# Side-chain swaps in an antibody Fv against staphylococcal ribosomal protein L7 Ae

The target was the 30S ribosomal protein L7 Ae from Staphylococcus: MNEQQFLNFLGLAMRAGKVKTGESVIITEVKKRRLKLVLIASDASESTKNNIINKCNSYQTPYRIVSNRNDLGDALGKGTRVNVGITDQGFAKKLMSMIDE

The starting Fv, numbered sequentially along each chain, was: VH: EVQLVQSGAEVKKPGASVKVSCKASGYTSPVKEMHWVRQAPGQGLEWIGYIDLGDGKATYARKFQGRVTMTADTSTSTVYMELSSLRSEDTAVYYCARDRPHILNVFAYWGQGTLVTVSS VL: DVQVTQSPSSLSASVGDRVTITCRSSQSSGGGSSSFQISWYLHKPGKAPQLLIYEASRRASGVPDRFSGSGSGTDFTLTISSLQPEDFATYYCQQHLVNSSTFGQGTKVEIK

Folding the sequences together gives this model.
Amino acid sequence: MNEQQFLNFLGLAMRAGKVKTGESVIITEVKKRRLKLVLIASDASESTKNNIINKCNSYQTPYRIVSNRNDLGDALGKGTRVNVGITDQGFAKKLMSMIDE
Amino acid sequence: EVQLVQSGAEVKKPGASVKVSCKASGYTSPVKEMHWVRQAPGQGLEWIGYIDLGDGKATYARKFQGRVTMTADTSTSTVYMELSSLRSEDTAVYYCARDRPHILNVFAYWGQGTLVTVSS
Amino acid sequence: DVQVTQSPSSLSASVGDRVTITCRSSQSSGGGSSSFQISWYLHKPGKAPQLLIYEASRRASGVPDRFSGSGSGTDFTLTISSLQPEDFATYYCQQHLVNSSTFGQGTKVEIK
Repeated sequence: MNEQQFLNFLGLAMRAGKVKTGESVIITEVKKRRLKLVLIASDASESTKNNIINKCNSYQTPYRIVSNRNDLGDALGKGTRVNVGITDQGFAKKLMSMIDE
Repeated sequence: EVQLVQSGAEVKKPGASVKVSCKASGYTSPVKEMHWVRQAPGQGLEWIGYIDLGDGKATYARKFQGRVTMTADTSTSTVYMELSSLRSEDTAVYYCARDRPHILNVFAYWGQGTLVTVSS
Repeated sequence: DVQVTQSPSSLSASVGDRVTITCRSSQSSGGGSSSFQISWYLHKPGKAPQLLIYEASRRASGVPDRFSGSGSGTDFTLTISSLQPEDFATYYCQQHLVNSSTFGQGTKVEIK
């Protein structure tokens, strides 16, 4: 994966209004099946990872463990972020193709 | 190139222990787990458990609790699985496996397998 | 505890045939349908298992496009659209959660 290209594209998704952040927001949106992809920072705590991953699995939402909280936050123009939700299928598909390559 | 190279075949008597090694190279992923899976003759694949290489903690399938121990030596990039109190039904090929990058428990990379034979 | 059942246990087919293997989970998790973390593996005697499909329908790198996966809820399928001589193998589905994994019992595909 090209890390910088991935983070740049994530920034595009944010500017397009297709991103949610915040653990409680992400869990709520996963349960409503509104997220097409959840990104989880590699340096998130094990309890945070497990909680989010369990919800994603239960609600048929793909997840990927990527990057770190500082780089995810910077890509969004925000402070640190340990989880990021993508609401749009097109952006989610492209992000996953960058990660899965 | 991800490679998982396992130790050679073993022949053991009932009641003994066996320790199988798995040396990893070429793996780059934020997911840092090593899994063990076995296949007894004429049987399907059976998950044994995994070790988290970040904190050294292992999680075992209920069937193996109390008989299996997994450890890691980061200086040699080697993971060990030790199975104690061997029975004849523990005769199997034992595989180490690593996750597809970025997703837990999707086994994209496998060792070549280690045959463990338990016989009297 | 999750049970994962494959069907059929074995089958015989000719080169060029369309083959379908099913995987059924006994348990739905959470407030939604069963986990879609379903993977499919190919296993030949004397060789390590090979990942074919993950997340129910995503093809792993280097896997030919004749292999496809589908399904949701508790029912999942692996389809081989045109069976090739090298596809003689045993196929396993796997359902996994964060701290556990369960394989189906396997489906042996024999080529006539």

All structures and effects described here came from computation, and none was measured in an experiment.

## Round 1: light-chain G30L and R58M

Together, light-chain G30L and R58M were predicted to be neutral, and the starting design was kept. Light-chain Arg58 had rested against target Met96 while lying near the like-charged target Arg64. Methionine kept neither interaction, so relief of repulsion may have offset the lost packing. Light-chain residue 30 only grazed target Ser58, whether glycine or leucine.

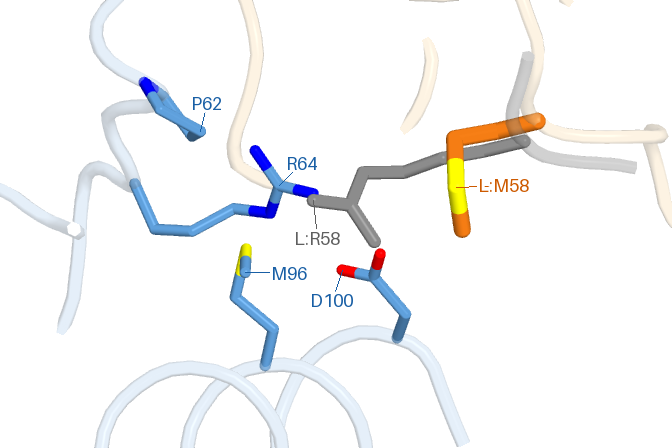
Light-chain R58M near target Arg64 and Met96, with the old side chain gray, the new one orange and target residues blue. Only one of the repeated predictions is pictured each time, with dashes for its possible hydrogen bonds; the text counts only contacts that most of the models share.

## Round 2: light-chain E55Y and V98T

The calculation strongly disfavored light-chain E55Y with V98T, and neither was kept. Light-chain Glu55 had formed a salt bridge with target Arg64, and light-chain Val98 had packed against Asn50 and Ile53 on a target helix. The swaps removed a complementary charge and put a hydroxyl into a nonpolar side chain. Either could have mattered, but the variant could not be placed reliably on the target.

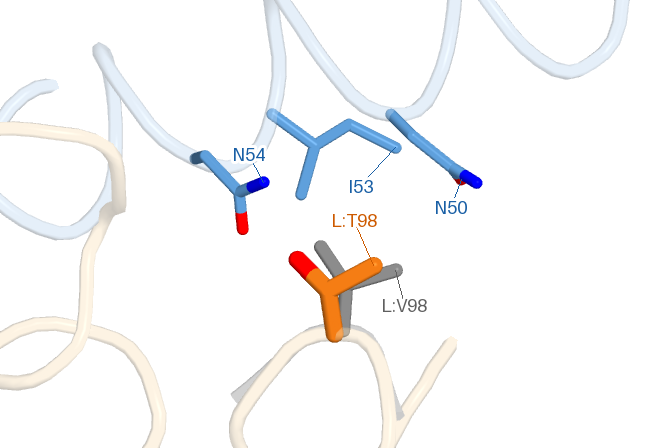
Light-chain V98T, overlaid on the earlier pose, with target Asn50, Ile53 and Asn54.

## Round 3: heavy-chain R100H and L104W

With heavy-chain R100H and L104W, the Fv was predicted to bind far more weakly, so both were dropped. Heavy-chain Arg100 had formed a salt bridge with target Asp100. Heavy-chain Leu104 had lain against target Ile53 and Ile65, its backbone hydrogen-bonded to target Tyr63. Tryptophan may have been too bulky for this hydrophobic patch, although no dependable model of the complex emerged to show it.

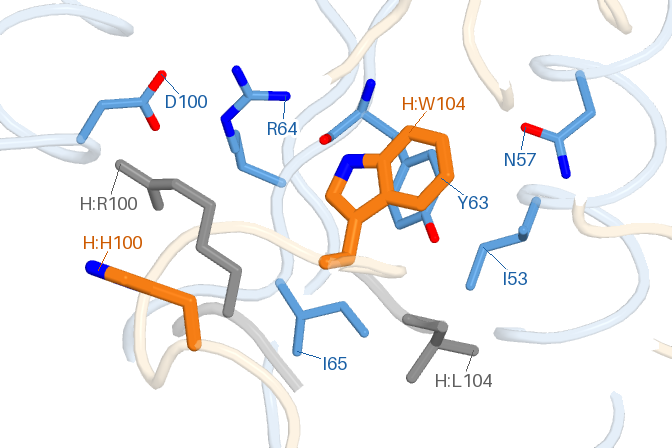
Heavy-chain L104W and R100H, superimposed on the earlier pose, with target Ile53, Tyr63, Ile65 and Asp100.

## Round 4: heavy-chain E33L and light-chain F36L

Heavy-chain E33L and light-chain F36L were predicted to stabilize the complex greatly, and this variant became the best design so far. Light-chain Leu36 covered the same target loop as the phenylalanine had, at Gln60, Thr61 and Pro62. Nearby, light-chain Ser34 gained packing against target Asn57 and a hydrogen bond to its backbone. Light-chain Gln37 lost its hydrogen bond to that asparagine, and light-chain Arg58 left target Met96.

The smaller leucine may have let CDR-L1 settle differently. Heavy-chain residue 33 had no lasting target contact in either form, but removing its charge could have helped indirectly, so neither swap could be credited alone.

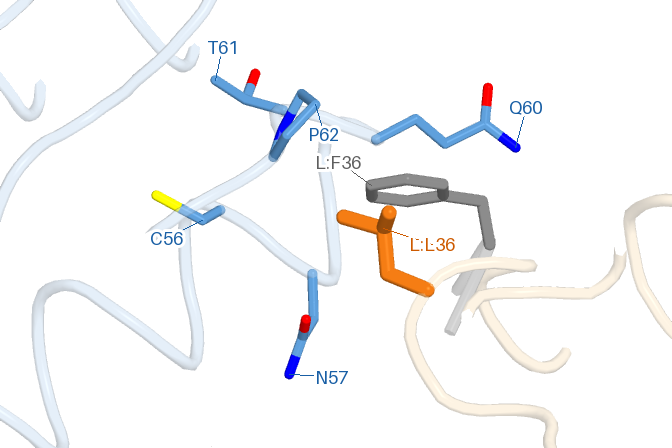
Light-chain F36L beside target Asn57, Gln60, Thr61 and Pro62.

## Round 5: heavy-chain R100N and I103E

Heavy-chain R100N plus I103E was predicted to be highly deleterious and was discarded. The pair removed the arginine that bridged to target Asp100 and the isoleucine that leaned on target Arg64. Glutamate might seem a natural partner for Arg64, but it offers less nonpolar surface to the arginine's aliphatic stem. This explanation remained tentative because the variant's binding mode was uncertain.

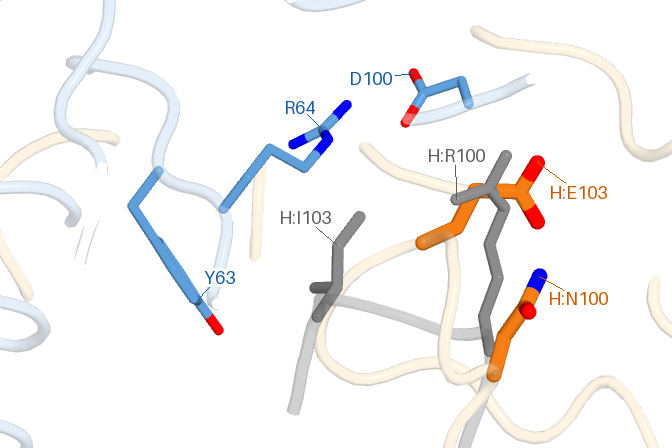
Heavy-chain I103E and R100N, placed on the earlier pose, with target Tyr63, Arg64 and Asp100.

## Round 6: heavy-chain P30A and light-chain V98L

The calculation neither favored nor disfavored heavy-chain P30A with light-chain V98L, leaving the best design so far unchanged. The alanine gave up proline's contact with target Ile65, and the leucine reached target Asn50 but no longer Ile53. Light-chain Ser34 also lost its packing against target Asn57. A hydrogen bond gained between light-chain Tyr54 and target Asp100 may have compensated.

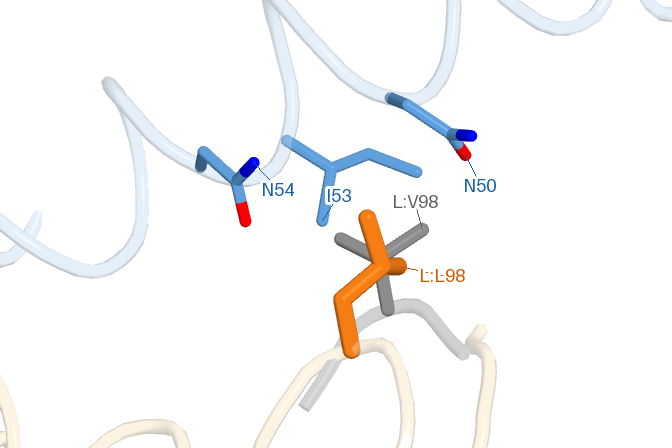
Light-chain V98L next to target Asn50, Ile53 and Asn54.

## Round 7: light-chain Y54M and E55Y

Light-chain Y54M and E55Y were predicted to destabilize the complex severely and were not retained. Light-chain Tyr54, a framework residue, had only skimmed target Arg64 and Asp100, and methionine made no consistent contact. The new tyrosine at position 55 replaced the salt bridge to target Arg64 with a glancing touch. Since round 2 had shared E55Y, the lost charge pair was the likeliest cause, though that swap was never tested alone.

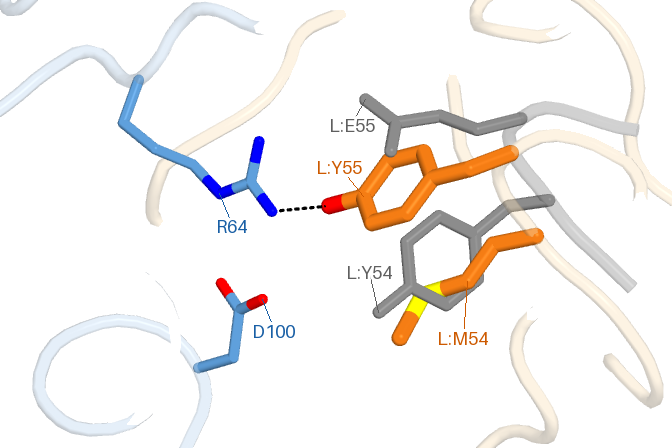
Light-chain E55Y and Y54M with target Arg64 and Asp100.

## Round 8: heavy-chain I103R and light-chain Q37V

The variant carrying heavy-chain I103R and light-chain Q37V was predicted to bind worse and was set aside. The new arginine packed against target Tyr63 and Arg64 but brought a positive charge close to the latter, a plausible source of the penalty. Heavy-chain Arg100 also lost its salt bridge to target Asp100. Light-chain Val37 preserved the glutamine's packing against target Asn57.

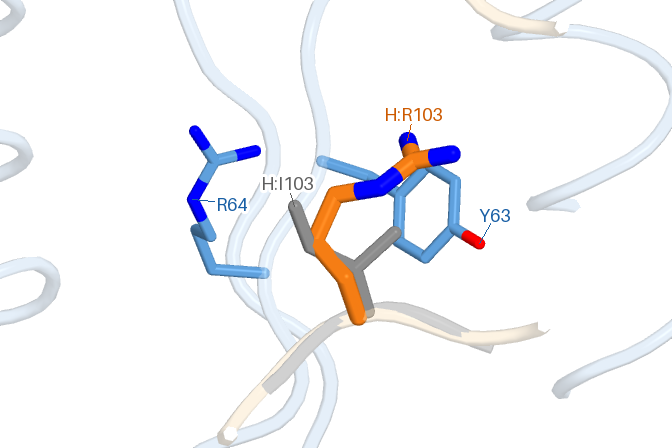
Heavy-chain I103R alongside target Tyr63 and Arg64.

## Round 9: heavy-chain V31I and light-chain S34G

Predicted binding was about the same after heavy-chain V31I and light-chain S34G, and neither was adopted. Isoleucine met target Ile65 as valine had. Glycine gave up both the hydrogen bond and the packing that serine had made with target Asn57, suggesting that these contacts were dispensable or that the larger isoleucine made up for them.

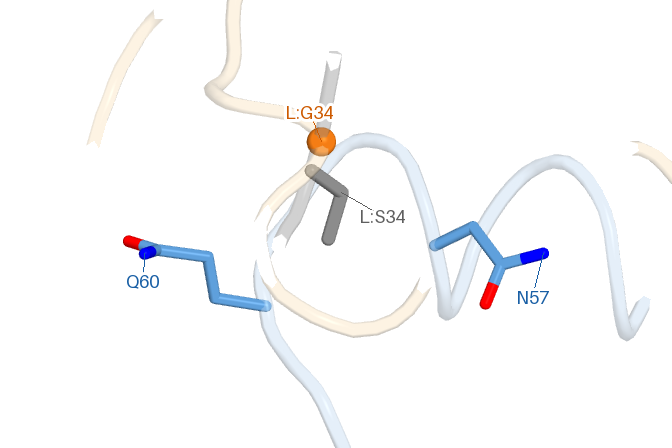
Light-chain S34G near target Asn57 and Gln60.

## Round 10: heavy-chain H102V and I103E

Heavy-chain H102V with I103E was heavily disfavored by the calculation and went no further. Heavy-chain His102 had packed against target Arg64 and Ile99 and hydrogen-bonded to the backbone of target Ile65 through both its main chain and its side chain. Valine cannot make that side-chain bond, and I103E again replaced a nonpolar neighbor of target Arg64. No reliable pose was found, and the two effects could not be separated.

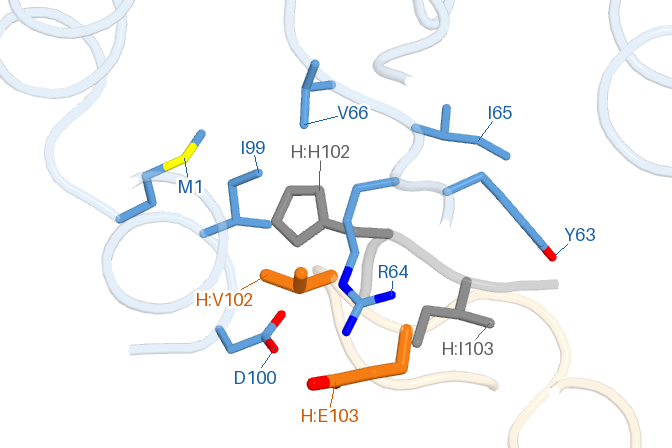
Heavy-chain H102V and I103E, overlaid on the earlier pose, with target Arg64, Ile65, Val66 and Ile99.

## Round 11: heavy-chain P30G and D52E

A neutral effect was predicted for heavy-chain P30G and D52E, so the best design so far stood. Glycine merely brushed target Ser42 and Ile65, whereas proline had packed against the latter. Unlike the shorter aspartate, heavy-chain Glu52 approached the like-charged target Glu46. Both changes looked unhelpful, and the contacts did not explain why they cost so little.

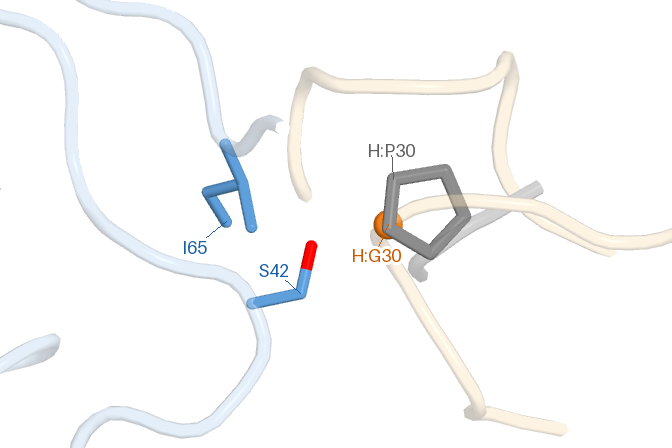
Heavy-chain P30G with target Ser42 and Ile65.

## Round 12: heavy-chain H102W and light-chain V98H

Heavy-chain H102W and light-chain V98H gave an Fv predicted to bind far worse, and both were rejected. Tryptophan kept the main-chain pairing with target Ile65 and added packing against target Val66, but lost histidine's side-chain hydrogen bond. Light-chain His98 left target Asn50 and Ile53 and scarcely reached Asn54.

Some contacts formed elsewhere, but heavy-chain Val31 lost its packing, heavy-chain Arg100 its salt bridge and light-chain Ser34 its hydrogen bond. The larger rings may have disturbed the fit across the interface.

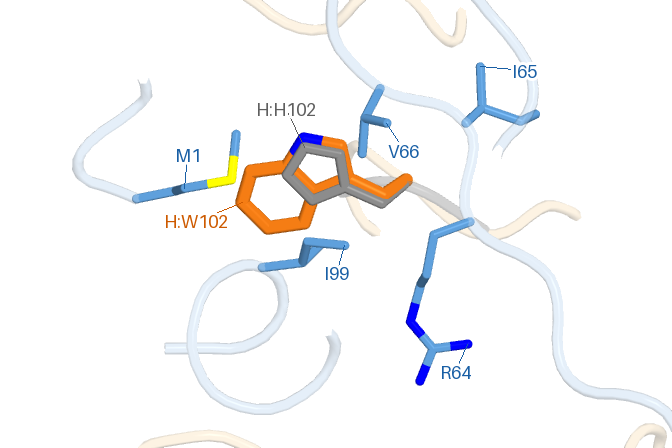
Heavy-chain H102W among target Arg64, Ile65, Val66 and Ile99.

## Round 13: heavy-chain D52N and L104I

With heavy-chain D52N and L104I, the Fv was predicted to bind more tightly and became the best design so far. Asparagine hydrogen-bonded to target Glu46, which aspartate had not engaged; an amide can donate to a carboxylate, whereas a second carboxylate would repel it. Heavy-chain Ile104 retained the packing against target Ile53 and the backbone hydrogen bond to target Tyr63, although both it and heavy-chain Val31 stopped packing against target Ile65. The new polar contact was a plausible but unproven source of the gain.

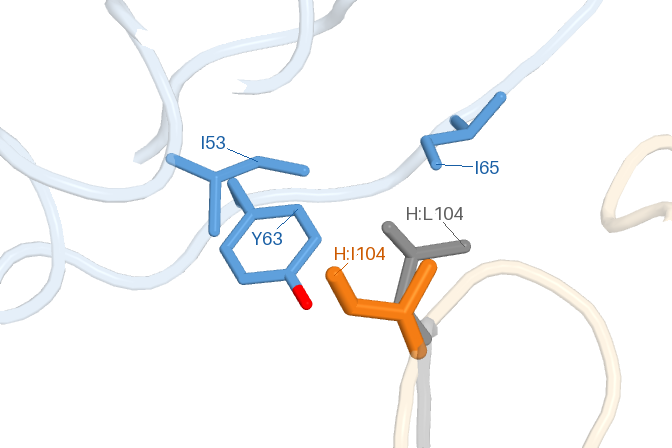
Heavy-chain L104I beside target Ile53, Tyr63 and Ile65.

## Round 14: heavy-chain D55P and R100L

Heavy-chain D55P and R100L were predicted to be beneficial and were carried forward. The aspartate had lain at the fringe of target Glu46, and the arginine, though bridged to target Asp100, had sat close to target Arg64. Neither replacement made a persistent target contact, so removing like-charge encounters may have outweighed the lost salt bridge. Heavy-chain Val31 also regained target Ile65, while heavy-chain His102 lost contact with target Val66.

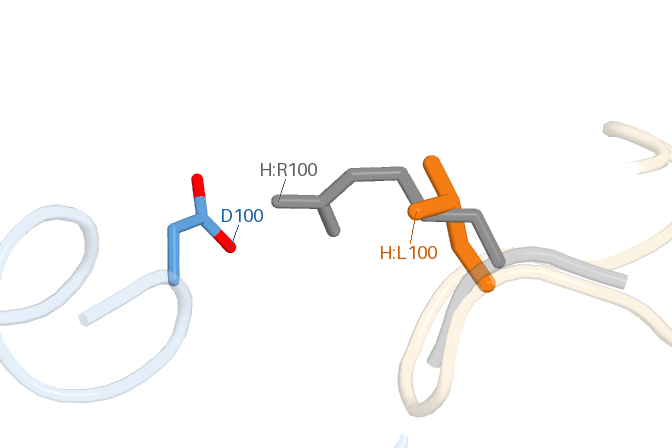
Heavy-chain R100L with target Asp100.

## Round 15: heavy-chain V31Y and light-chain R58L

Weaker binding was predicted for heavy-chain V31Y with light-chain R58L, and the pair was dropped. Tyrosine lay against target Asp43 instead of Ile65, giving up a hydrophobic partner. Light-chain Leu58 removed a positive charge near target Arg64 but made only marginal contact. Because removing that arginine had been tolerated in round 1, the tyrosine seemed the likelier cause.

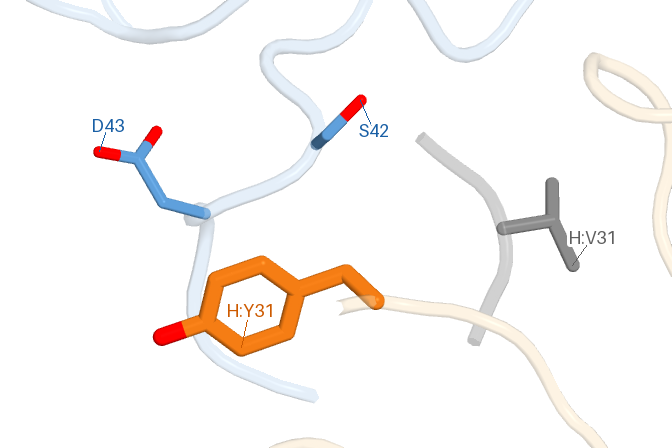
Heavy-chain V31Y near target Ser42 and Asp43, with the old binder superimposed on the new pose.

## Round 16: heavy-chain N52D and I104P

Heavy-chain N52D and I104P were predicted to leave binding essentially unchanged and were not adopted. The asparagine had by then been only in faint contact with target Glu46, and aspartate made no stable contact. Proline, which lacks a backbone NH, lost the hydrogen bond to target Tyr63 and packed against target Tyr63 and Ile65 instead of Ile53. A new salt bridge from heavy-chain Lys57 to target Glu46, and packing of heavy-chain Pro30 against target Val66, may have balanced the losses.

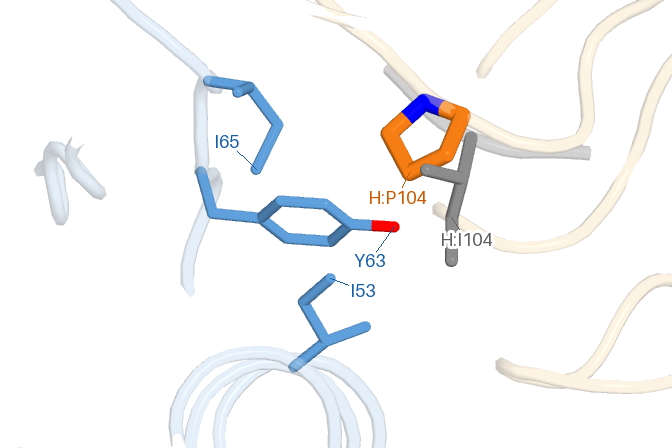
Heavy-chain I104P next to target Ile53, Tyr63 and Ile65.

## Round 17: light-chain L36W and Y54I

Light-chain L36W and Y54I were predicted to be strongly deleterious, and neither was kept. Tryptophan lost leucine's hold on target Gln60, Thr61 and Pro62, and isoleucine lost tyrosine's slight contact with target Asp100. The Fv shifted on the target, with light-chain Ser34 leaving target Asn57 and light-chain Ser35 engaging target Gln60. The indole may have been too large for a site that had accepted leucine and phenylalanine.

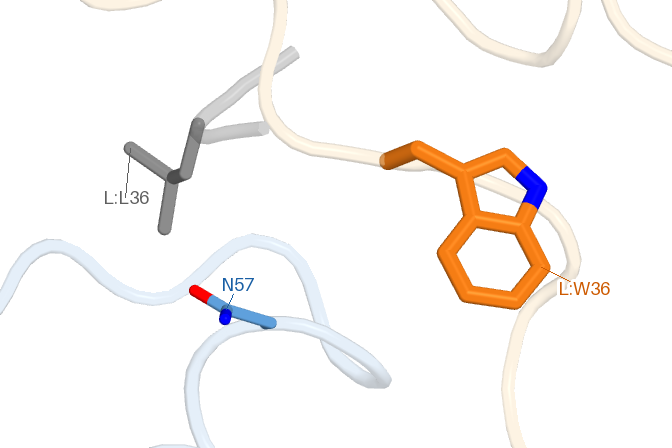
Light-chain L36W and target Asn57, with the old binder overlaid on the new pose.

## The final design and what the target wants

The best design overall came from round 14 and was predicted to bind far better than the start, with a confidently modelled interface. It combined heavy-chain E33L, D52N, D55P, R100L and L104I with light-chain F36L.

Its sequence was: VH: EVQLVQSGAEVKKPGASVKVSCKASGYTSPVKLMHWVRQAPGQGLEWIGYINLGPGKATYARKFQGRVTMTADTSTSTVYMELSSLRSEDTAVYYCARDLPHIINVFAYWGQGTLVTVSS VL: DVQVTQSPSSLSASVGDRVTITCRSSQSSGGGSSSLQISWYLHKPGKAPQLLIYEASRRASGVPDRFSGSGSGTDFTLTISSLQPEDFATYYCQQHLVNSSTFGQGTKVEIK

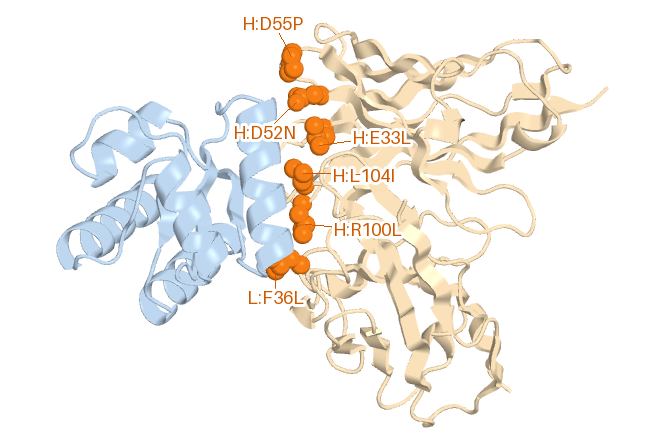
The final complex, with the target pale blue, the binder pale orange and side chains that differ from the start as orange spheres.

The predictions favored a binder whose CDR-H3 ran along the target strand from Tyr63 to Ile65. In the heavy chain, this meant histidine at 102 to hydrogen-bond with the target backbone, nonpolar isoleucine at 103 against target Arg64, and a compact aliphatic residue at 104. Valine or isoleucine suited heavy-chain position 31, beside target Ile65. In the light chain, the predictions favored Glu55 opposite target Arg64, leucine at 36 on the target's Gln60 to Pro62 loop, and valine or leucine at 98 against the helix bearing target Asn50.

Around this core, the calculation preferred designs with uncharged residues at heavy-chain positions 33, 52, 55 and 100, even at the price of a salt bridge. It disfavored variants that put either charge at heavy-chain 103, removed light-chain Glu55, or introduced larger aromatic rings at heavy-chain 31, 102 or 104 or light-chain 36 or 98. Because all swaps were made in pairs, each single-position preference remained an inference.